# Mutations in a minibinder against a methylated-DNA–[protein]-cysteine S-methyltransferase

The target was a methylated-DNA–[protein]-cysteine S-methyltransferase from Alphaproteobacteria.

Target sequence: MVEGGKSEAPGMAGTSGTNGGRGKAIGWRVMATSLGGMLVAASEAGVCCLAFGQGEAELAARFPGSALAPAGDEMDALFAKVLAAVEQPGPGAAAIPLDIEGTAFQRRVWDELRRIPPGETRSYGELAAALGKPGASRAVGGANAANRIAVLIPCHRIVAADGSLGGYAHGAAIKAELLRRERSG

Starting binder sequence: MLSLEELFKDRPYLKEEFKTWLQNYIDQYKDINGIKGELSEDEYKEVFEDALKDFIAEVKRRQ

Predicted structure:
């Protein structure tokens, strides 16, 4: 690791995105689910990553300035709520605290995704319209793909306008099953 | 045009992430423009270039 390459210059405004040279502490776990192996990670503020078929290497790539460690028992209750939300749609998912990092535009997209109830879907056009940019932004698709917190930020609820499933970071089978469960429940 | 394999040869995690990123750009482009079939070669090239530019910017922002 490159030692001491950054300056500790005092009073630098606008460096808040680096957490002042300190990474956040992130506890992680890989848990078995009916959808496959789930990587879940949380900081003090809440769940910051949920992904399928991924592990510590992918987590480290997403949070390069953070101190990563396997989660201790203190995260059992939080991760049990996450597991329950992944296994079954319900109102409890909305109560799970999230630690969301992204651009202002990404956060607006993700906030709008969270307003889509289980059992409903939207097209990209509908999502763009809700954001006040009808017909505008290919960047909505990028923001949807950049979601680090699968299921709890429900990017799987965006489908193509023609009814086809569309892209999903964790594969079509998982997306289809999440949508099926949400319609049934 | 470079293939996804050539662009991300030694970066398998980024290659897989970009595949999803690109598919979302394609899906959105089709939705907004009312396209029901495959994109033309010119449309695909345009979408690919925009997706790649934005993906590179996003990866840099993360660092």
């Amino acid at each position: 690791m490159v030692e001491g390459g950054k300056s500790e210059a005092p009073g630098m405004a606008g460096t808040s995105g680096t957490n002042g040279g300190r990474g956040k502490a992130i506890g992680w776990r890989v848990m078995a689910t009916s959808l496959g192996g789930m990587l879940v990670a949380a900081s003090e503020a809440g769940v910051c990553c949920l992904a399928f078929g991924q592990g510590e290497a992918e987590l480290a790539a997403r949070f390069p300035g953070s101190a990563l460690a396997p989660a201790g028992d203190e995260m059992d209750a939080l991760f049990a709520k996450v597991l329950a939300a992944v296994e079954q749609p319900g109102p409890g998912a909305a109560a799970i605290p999230l630690d969301i990092e992204g651009t202002a535009f990404q956060r607006r997209v993700w906030d709008e995704l969270r307003r889509i109830p289980p059992g409903e879907t939207r097209s990209y056009g509908e999502l763009a319209a809700a954001l006040g940019k009808p017909g505008a932004s290919r960047a909505v698709g990028g923001a949807n793909a950049a979601n680090r917190i699968a299921v709890l930020i429900p990017c799987h609820r965006i489908v193509a306008a023609d009814g086809s499933l569309g892209g999903y970071a964790h594969g079509a089978a998982i997306k289809a099953e999440l949508l099926r469960r949400e319609r049934s429940g | 045009m470079l293939s996804l394999e050539e662009l991300f040869k030694d970066r398998p995690y980024l290659k897989e992430e970009f595949k999803t990123w690109l598919q979302n750009y394609i899906d959105q482009y089709k939705d907004i423009n009312g396209i029901k079939g495959e994109l033309s070669e010119d449309e695909y090239k345009e979408v690919f270039e925009d997706a790649l530019k934005d993906f590179i910017a996003e990866v840099k922002r993360r660092q």

All structures and binding outcomes described here were predicted by computation, and none was measured.

## Y13F and I32E

With Y13F and I32E, both in helix 2, the design came out far ahead of the starting binder in the prediction. Tyr13 had rested against target Glu58, and Phe13 also reached target Ala61, a small nonpolar partner for a ring without a hydroxyl. Ile32 had made no lasting contact, and Glu32 only grazed target Gly135 and Ser137, although its charge may have suited nearby target Arg138. That arginine gained packing from binder Tyr29 and a salt bridge from binder Glu46, while losing packing from binder Asp50. Neither mutation could be credited alone. This design became the template, the best so far and the basis for further mutations.

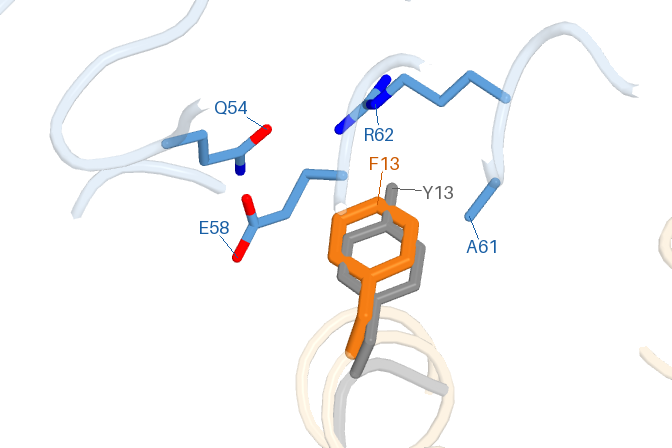
Y13F is shown with the old side chain in gray, the new one in orange, and target Gln54, Glu58, Ala61 and Arg62 in blue. Here and below, any dashes link polar atoms that lie close in one sampled model; the text counts only contacts that most of the models share.

## F13Y, E16N, T20I and E32I

Combining F13Y, E16N, T20I and E32I gave a poorer predicted binder, and the template was kept. Tyr13 lost touch with target Glu58, and Ile20 retained target Ala169 but not Tyr168, which Thr20 had also met. Position 16 stayed off the interface. With isoleucine back at 32, binder Tyr29 and Glu46 released target Arg138. Undoing the earlier pair of mutations probably contributed to the decline.

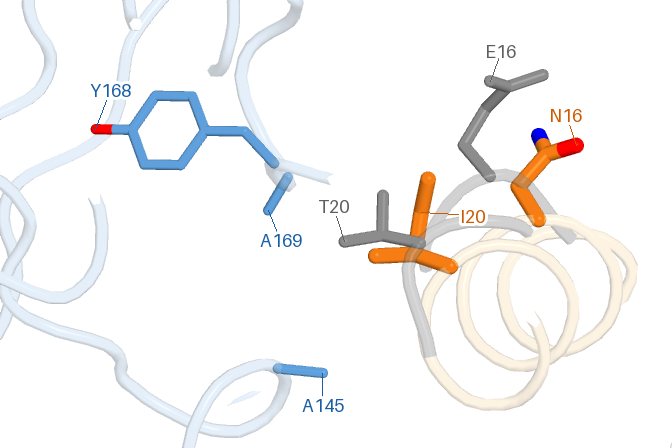
T20I and E16N are shown with target Ala145, Tyr168 and Ala169.

## F13Y, T20F, Q28G and K60E

The design carrying F13Y, T20F, Q28G and K60E was predicted to be about level with the template and was not adopted. Gly28 gave up the glutamine's hydrogen bonds to the backbone of target Ser137 and Gly141, while binder Asp31 gained one to target Ser123 and binder Glu32 formed a salt bridge with target Arg138. Tyr13 again lost target Glu58, Phe20 kept the threonine's partners, and position 60 remained out of contact. Gains and losses may have cancelled.

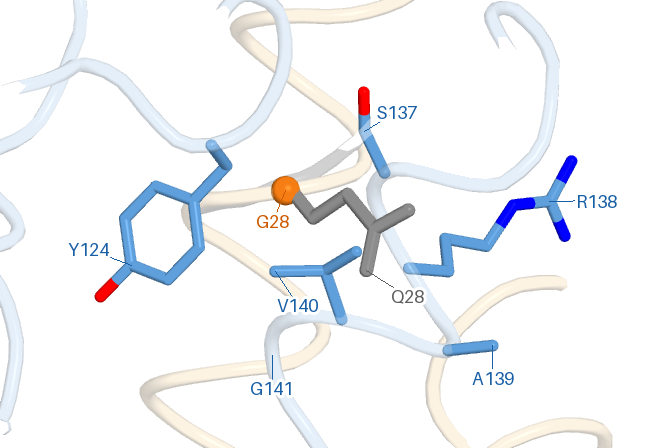
Q28G is shown with target Tyr124 and Ser137 through Gly141.

## Q28G

On its own, Q28G came out ahead in the prediction and entered the template. Gln28 had lain against target Tyr124 and Arg138 and bonded to the target backbone, whereas glycine scarcely met this surface. In exchange, binder Asn24 reached target Gly167, binder Asp27 hydrogen-bonded to target Tyr124, and binder Glu32 paired with target Arg138. Removing the side chain probably let helix 2 settle more favorably. The result also implied that F13Y, T20F and K60E together had offset this benefit.

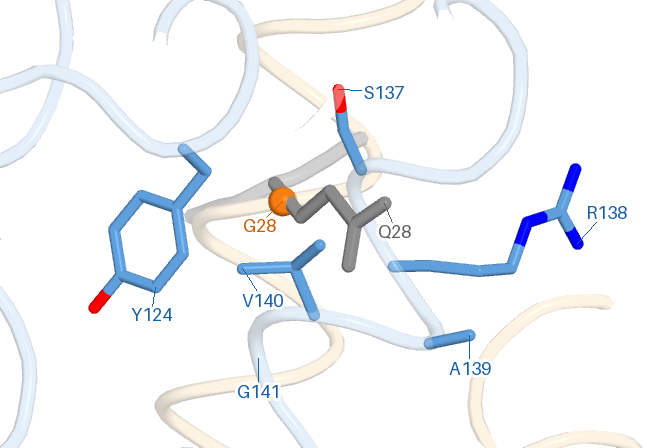
Q28G is shown beside target Tyr124, Ser137, Arg138 and Gly141.

## Y29F

Y29F left predicted binding essentially unchanged and was not retained. Both rings lay against target Arg138, which suggested that the hydroxyl added little at this helix 2 position.

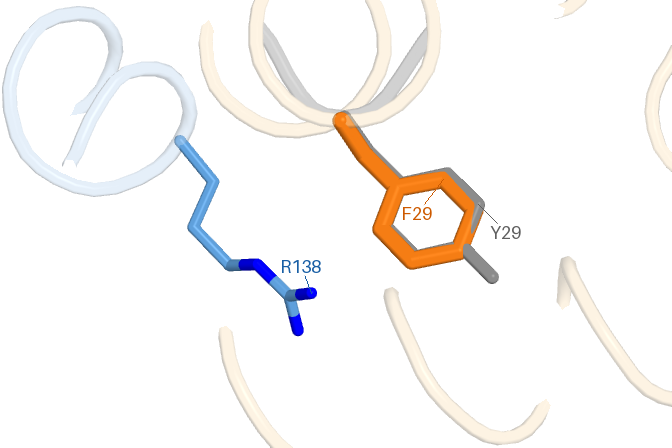
Y29F is shown with target Arg138.

## N24G and E32Q

Together, N24G and E32Q were about even with the template in the prediction, so it stayed in place. Gly24 lost the asparagine's hydrogen bonds to target Tyr124 and Asn144. Gln32 traded the salt bridge with target Arg138 for a hydrogen bond to target Ser137, and binder Thr20 replaced Trp21 against target Ala145. The contacts did not explain why these losses cost so little.

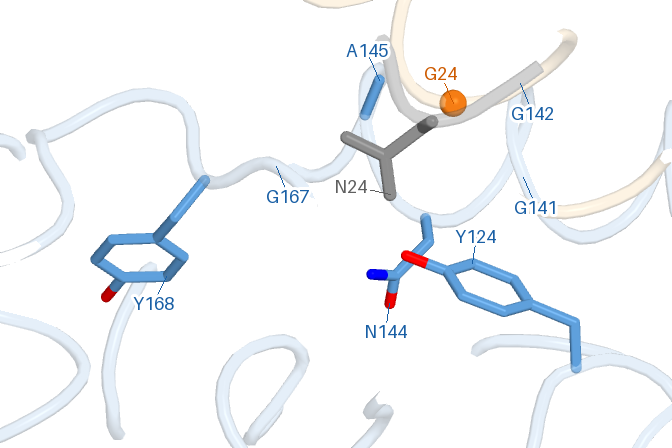
N24G is shown with target Tyr124, Gly141, Asn144 and Gly167.

## K36Q

The loop mutation K36Q made no appreciable difference to the prediction and was set aside. Lysine and glutamine each only brushed target Asp162, so the lost charge attraction was probably weak.

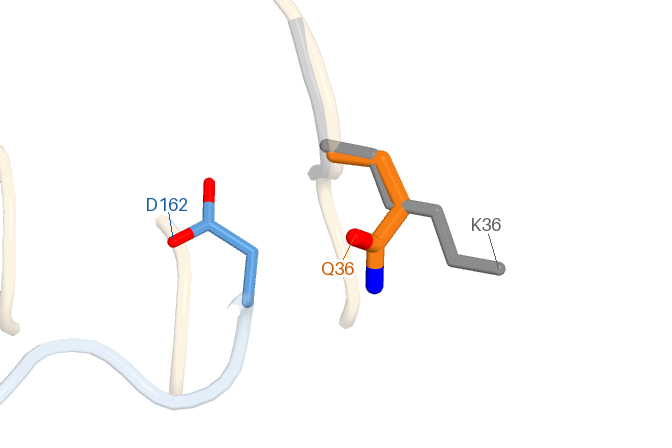
K36Q is shown with target Asp162.

## R61L and R62S

With R61L and R62S at the end of helix 3, the design was expected to be a weaker binder and was dropped. Arg61 had formed a salt bridge with target Glu101, hydrogen-bonded to target Gln106, and lain along target Gly102 and Thr103. Leucine, which has no polar group, merely skimmed Thr103. Ser62 removed a positive charge near target Arg148, but any relief was apparently insufficient.

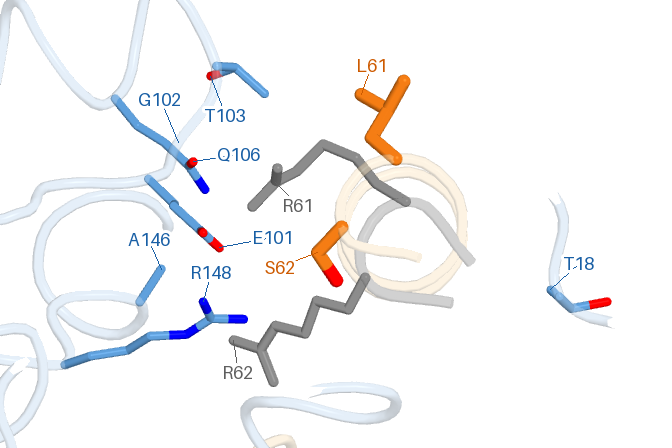
R61L and R62S are shown with target Glu101, Thr103, Gln106 and Arg148.

## Q23N and E32N

Q23N and E32N put the design behind in the prediction, and neither was carried forward. Both shortened a side chain on helix 2. Asn23 largely withdrew from target Gly167, while Asn32 kept target Gly135 but lost the salt bridge to target Arg138. Because the design containing E32Q had tolerated losing that bridge, reduced reach at either position may have mattered more than charge.

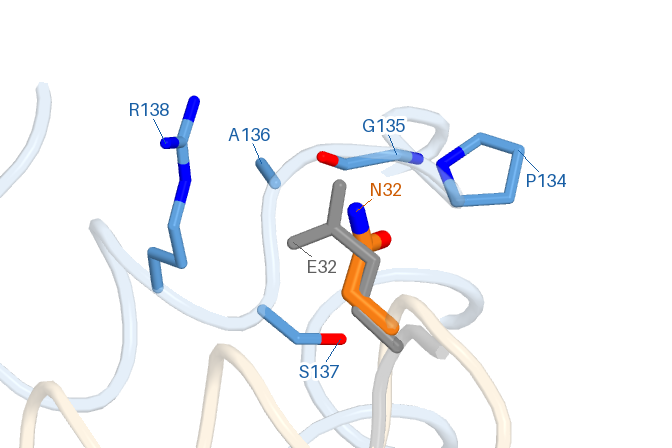
E32N is shown with target Pro134 through Arg138.

## R62Q

R62Q yielded a comparable predicted binder, leaving the template as it was. Glutamine replaced the like-charge approach to target Arg148 with a hydrogen bond and made a backbone hydrogen bond with target Arg22. Binder Glu17 also paired with target Arg62. These seemingly favorable contacts brought no clear gain, but the tolerance at position 62 pointed to R61L as the likelier cause of the earlier decline.

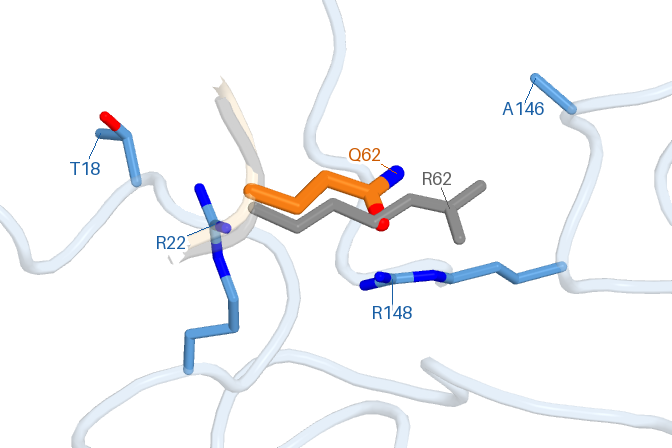
R62Q is shown with target Thr18, Arg22, Ala146 and Arg148.

## D31N, E32A, E46G and R61K

The design with D31N, E32A, E46G and R61K fell far behind in the prediction and was discarded. It could not be placed reliably on the target, so its contacts were unknown. In the template, Asp31 had hydrogen-bonded to target Ser123 and the backbone of Tyr124 and Gly125, at the start of a helix, where a carboxylate is generally well suited. Binder Glu32 and Glu46 had both paired with target Arg138. Removing these acids together plausibly undermined the site, although no mutation was isolated.

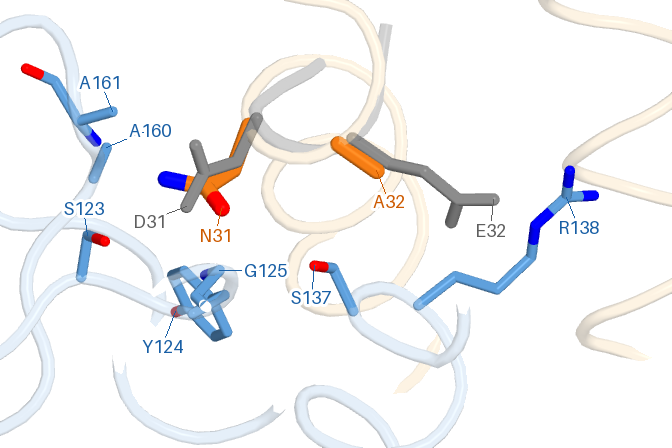
D31N and E32A are overlaid on the template's pose, with target Ser123, Tyr124, Gly125 and Arg138.

## R61Q

R61Q alone made a poorer predicted binder and was not kept. Glutamine retained only a faint contact with target Thr103, losing the arginine's links to target Glu101, Gly102 and Gln106. Polarity without the length and charge of arginine appeared insufficient.

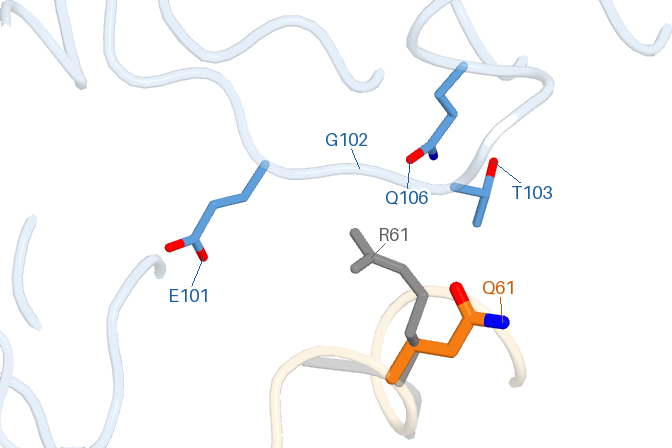
R61Q is shown with target Glu101, Gly102, Thr103 and Gln106.

## N24H and Y29R

A much weaker binder was expected from N24H and Y29R, and the template was retained. His24 preserved the hydrogen bond to target Tyr124 but not the one to target Asn144. Arg29 replaced ring packing on target Arg138 with a neighboring positive charge, and binder Glu32 lost its bridge to that residue. Repulsion was a likely cause, though the bulkier histidine may have contributed.

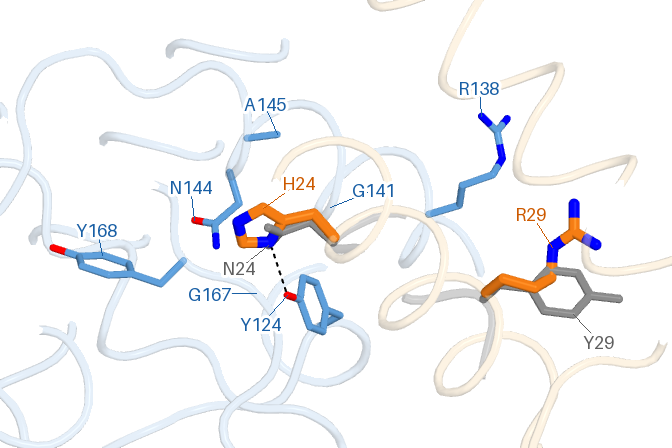
N24H and Y29R are shown with target Tyr124, Arg138 and Asn144.

## R61M

The R61M design came out behind in the prediction and was also set aside. Methionine rested on target Thr103 but could not reproduce the salt bridge to target Glu101 or the hydrogen bond to target Gln106. As with leucine and glutamine, the missing charged tip seemed to matter.

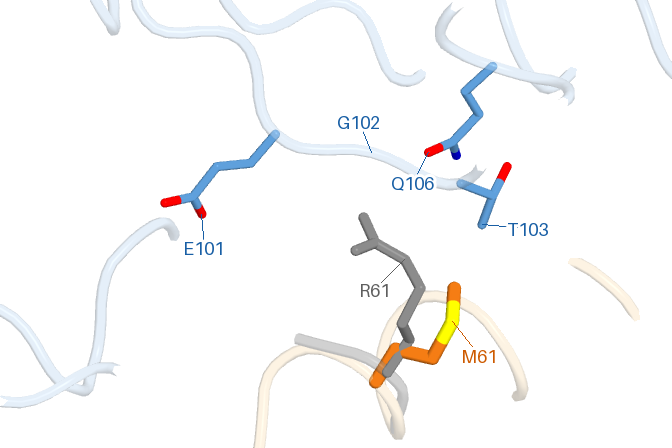
R61M is shown beside target Glu101, Gly102, Thr103 and Gln106.

## D27E, G28E, Y29H and Q63G

D27E, G28E, Y29H and Q63G produced a far poorer predicted binder, which was not pursued. No dependable bound arrangement emerged. Asp27 had hydrogen-bonded to target Tyr124 and the backbone of target Gly167, Tyr29 had leaned on target Arg138, and the terminal Gln63 had lacked a stable partner. Longer side chains at 27 and 28 may have crowded helix 2 away from the target, consistent with the benefit of Q28G.

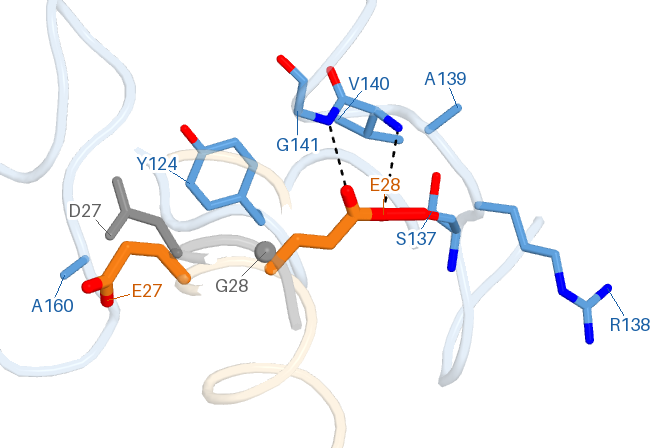
G28E and D27E are shown with target Tyr124, Ser137, Arg138 and Gly141.

## G28W and D31I

Pairing G28W with D31I left the design far behind the template in the prediction, and both were dropped. Its position on the target was again uncertain. Tryptophan probably could not fit where glycine had faced target Tyr124, Ser137 and Arg138. Isoleucine also lacked any means of replacing the aspartate's hydrogen bonds to target Ser123, Tyr124 and Gly125.

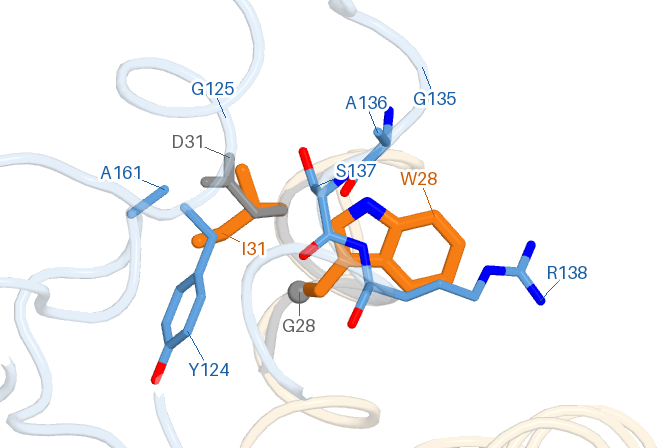
D31I and G28W are overlaid on the template's pose, with target Tyr124, Gly125, Ser137 and Arg138.

## L14H, T20N, Y25M and A57E

The design with L14H, T20N, Y25M and A57E was expected to be a stronger binder and became the template. Asn20 kept the threonine's packing on target Tyr168 and Ala169 and added hydrogen bonds to their backbone, a role suited to an amide. Met25 held target Arg138 and Gly142 but no longer met Ala139. His14 made a new, glancing contact with target Ala61, and position 57 stayed clear of the target.

Elsewhere, binder Glu58 gained a salt bridge to target Arg148, and binder Arg62 settled against target Arg62 and Pro64. Binder Glu32 lost its bridge to target Arg138, and binder Arg61 left target Gly102. The new polar contacts could account for the gain, but the four mutations were not separated.

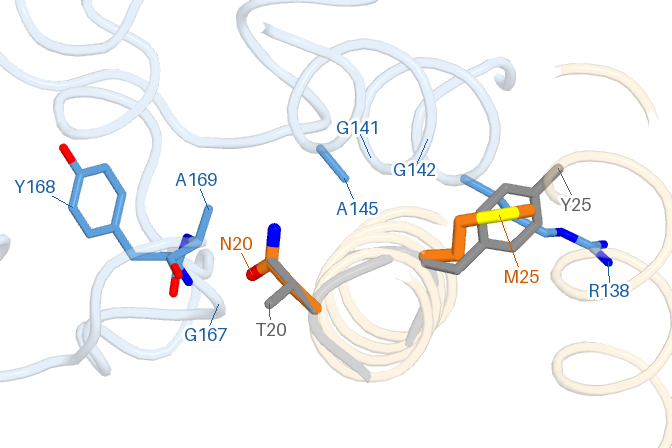
T20N and Y25M are shown with target Arg138, Gly142, Tyr168 and Ala169.

## N24R, M25K, D50E and E58D

Introducing N24R, M25K, D50E and E58D gave a much poorer predicted binder, and the template stood. The complex could not be modelled with confidence. Arg24 and Lys25 would have brought long, positive side chains near target Arg138, where Asn24 and Met25 had fitted against target Gly141 and Gly142. Changing the lengths of the acids at 50 and 58 may also have disturbed their respective salt bridges to target Arg138 and Arg148.

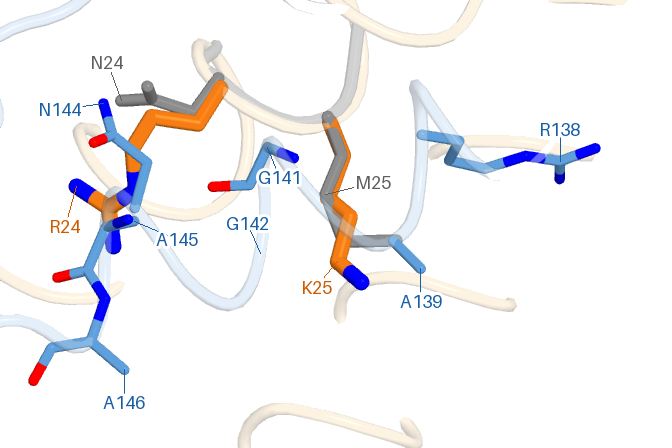
N24R and M25K are overlaid on the template's pose, with target Arg138, Gly141, Gly142 and Asn144.

## The final design and what the predictions favored

The best design carried Y13F, L14H, T20N, Y25M, Q28G, I32E and A57E. It was expected to be a far stronger binder than the starting sequence, and its interface was modelled with confidence.

Final binder sequence: MLSLEELFKDRPFHKEEFKNWLQNMIDGYKDENGIKGELSEDEYKEVFEDALKDFIEEVKRRQ

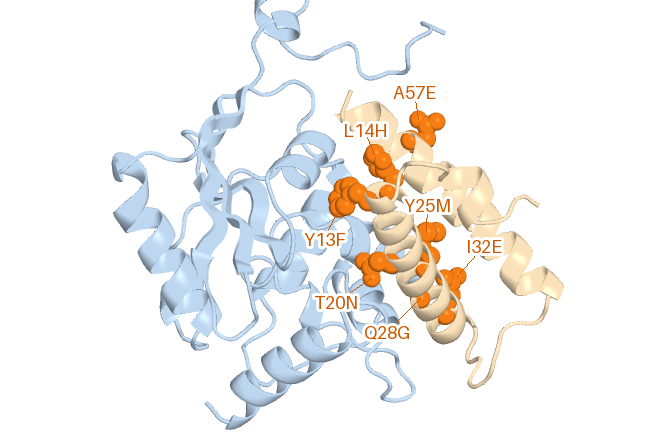
The final complex is shown with the target in pale blue, the binder in pale orange, and side chains that differ from the start as orange spheres.

The predictions favored a binder whose helix 2 lay closely against target Tyr124 and the helix bearing target Arg138. Glycine at binder position 28 was the only benefit isolated by a single mutation. Around it, the best design used Asn20, Asn24, Asp27 and Asp31 for hydrogen bonds, although glycine at 24 was tolerated alongside E32Q. Packing came from binder Phe13, Trp21, Met25 and a ring at 29, where tyrosine and phenylalanine served about equally.

Acidic binder residues at 32, 46 and 50 surrounded target Arg138, though the salt bridge from 32 appeared dispensable. On helix 3, binder Glu58 paired with target Arg148. Arginine was preferred at binder position 61, even though its only clear contact in the final model was target Thr103, whereas positions 36 and 62 accepted glutamine.

The predictions disfavored uncharged replacements for binder Arg61. On the less direct evidence of combined mutations, they also argued against bulk at 28, loss of the aspartate at 31, shortening both 23 and 32, and positive charge at 24, 25 or 29 near target Arg138.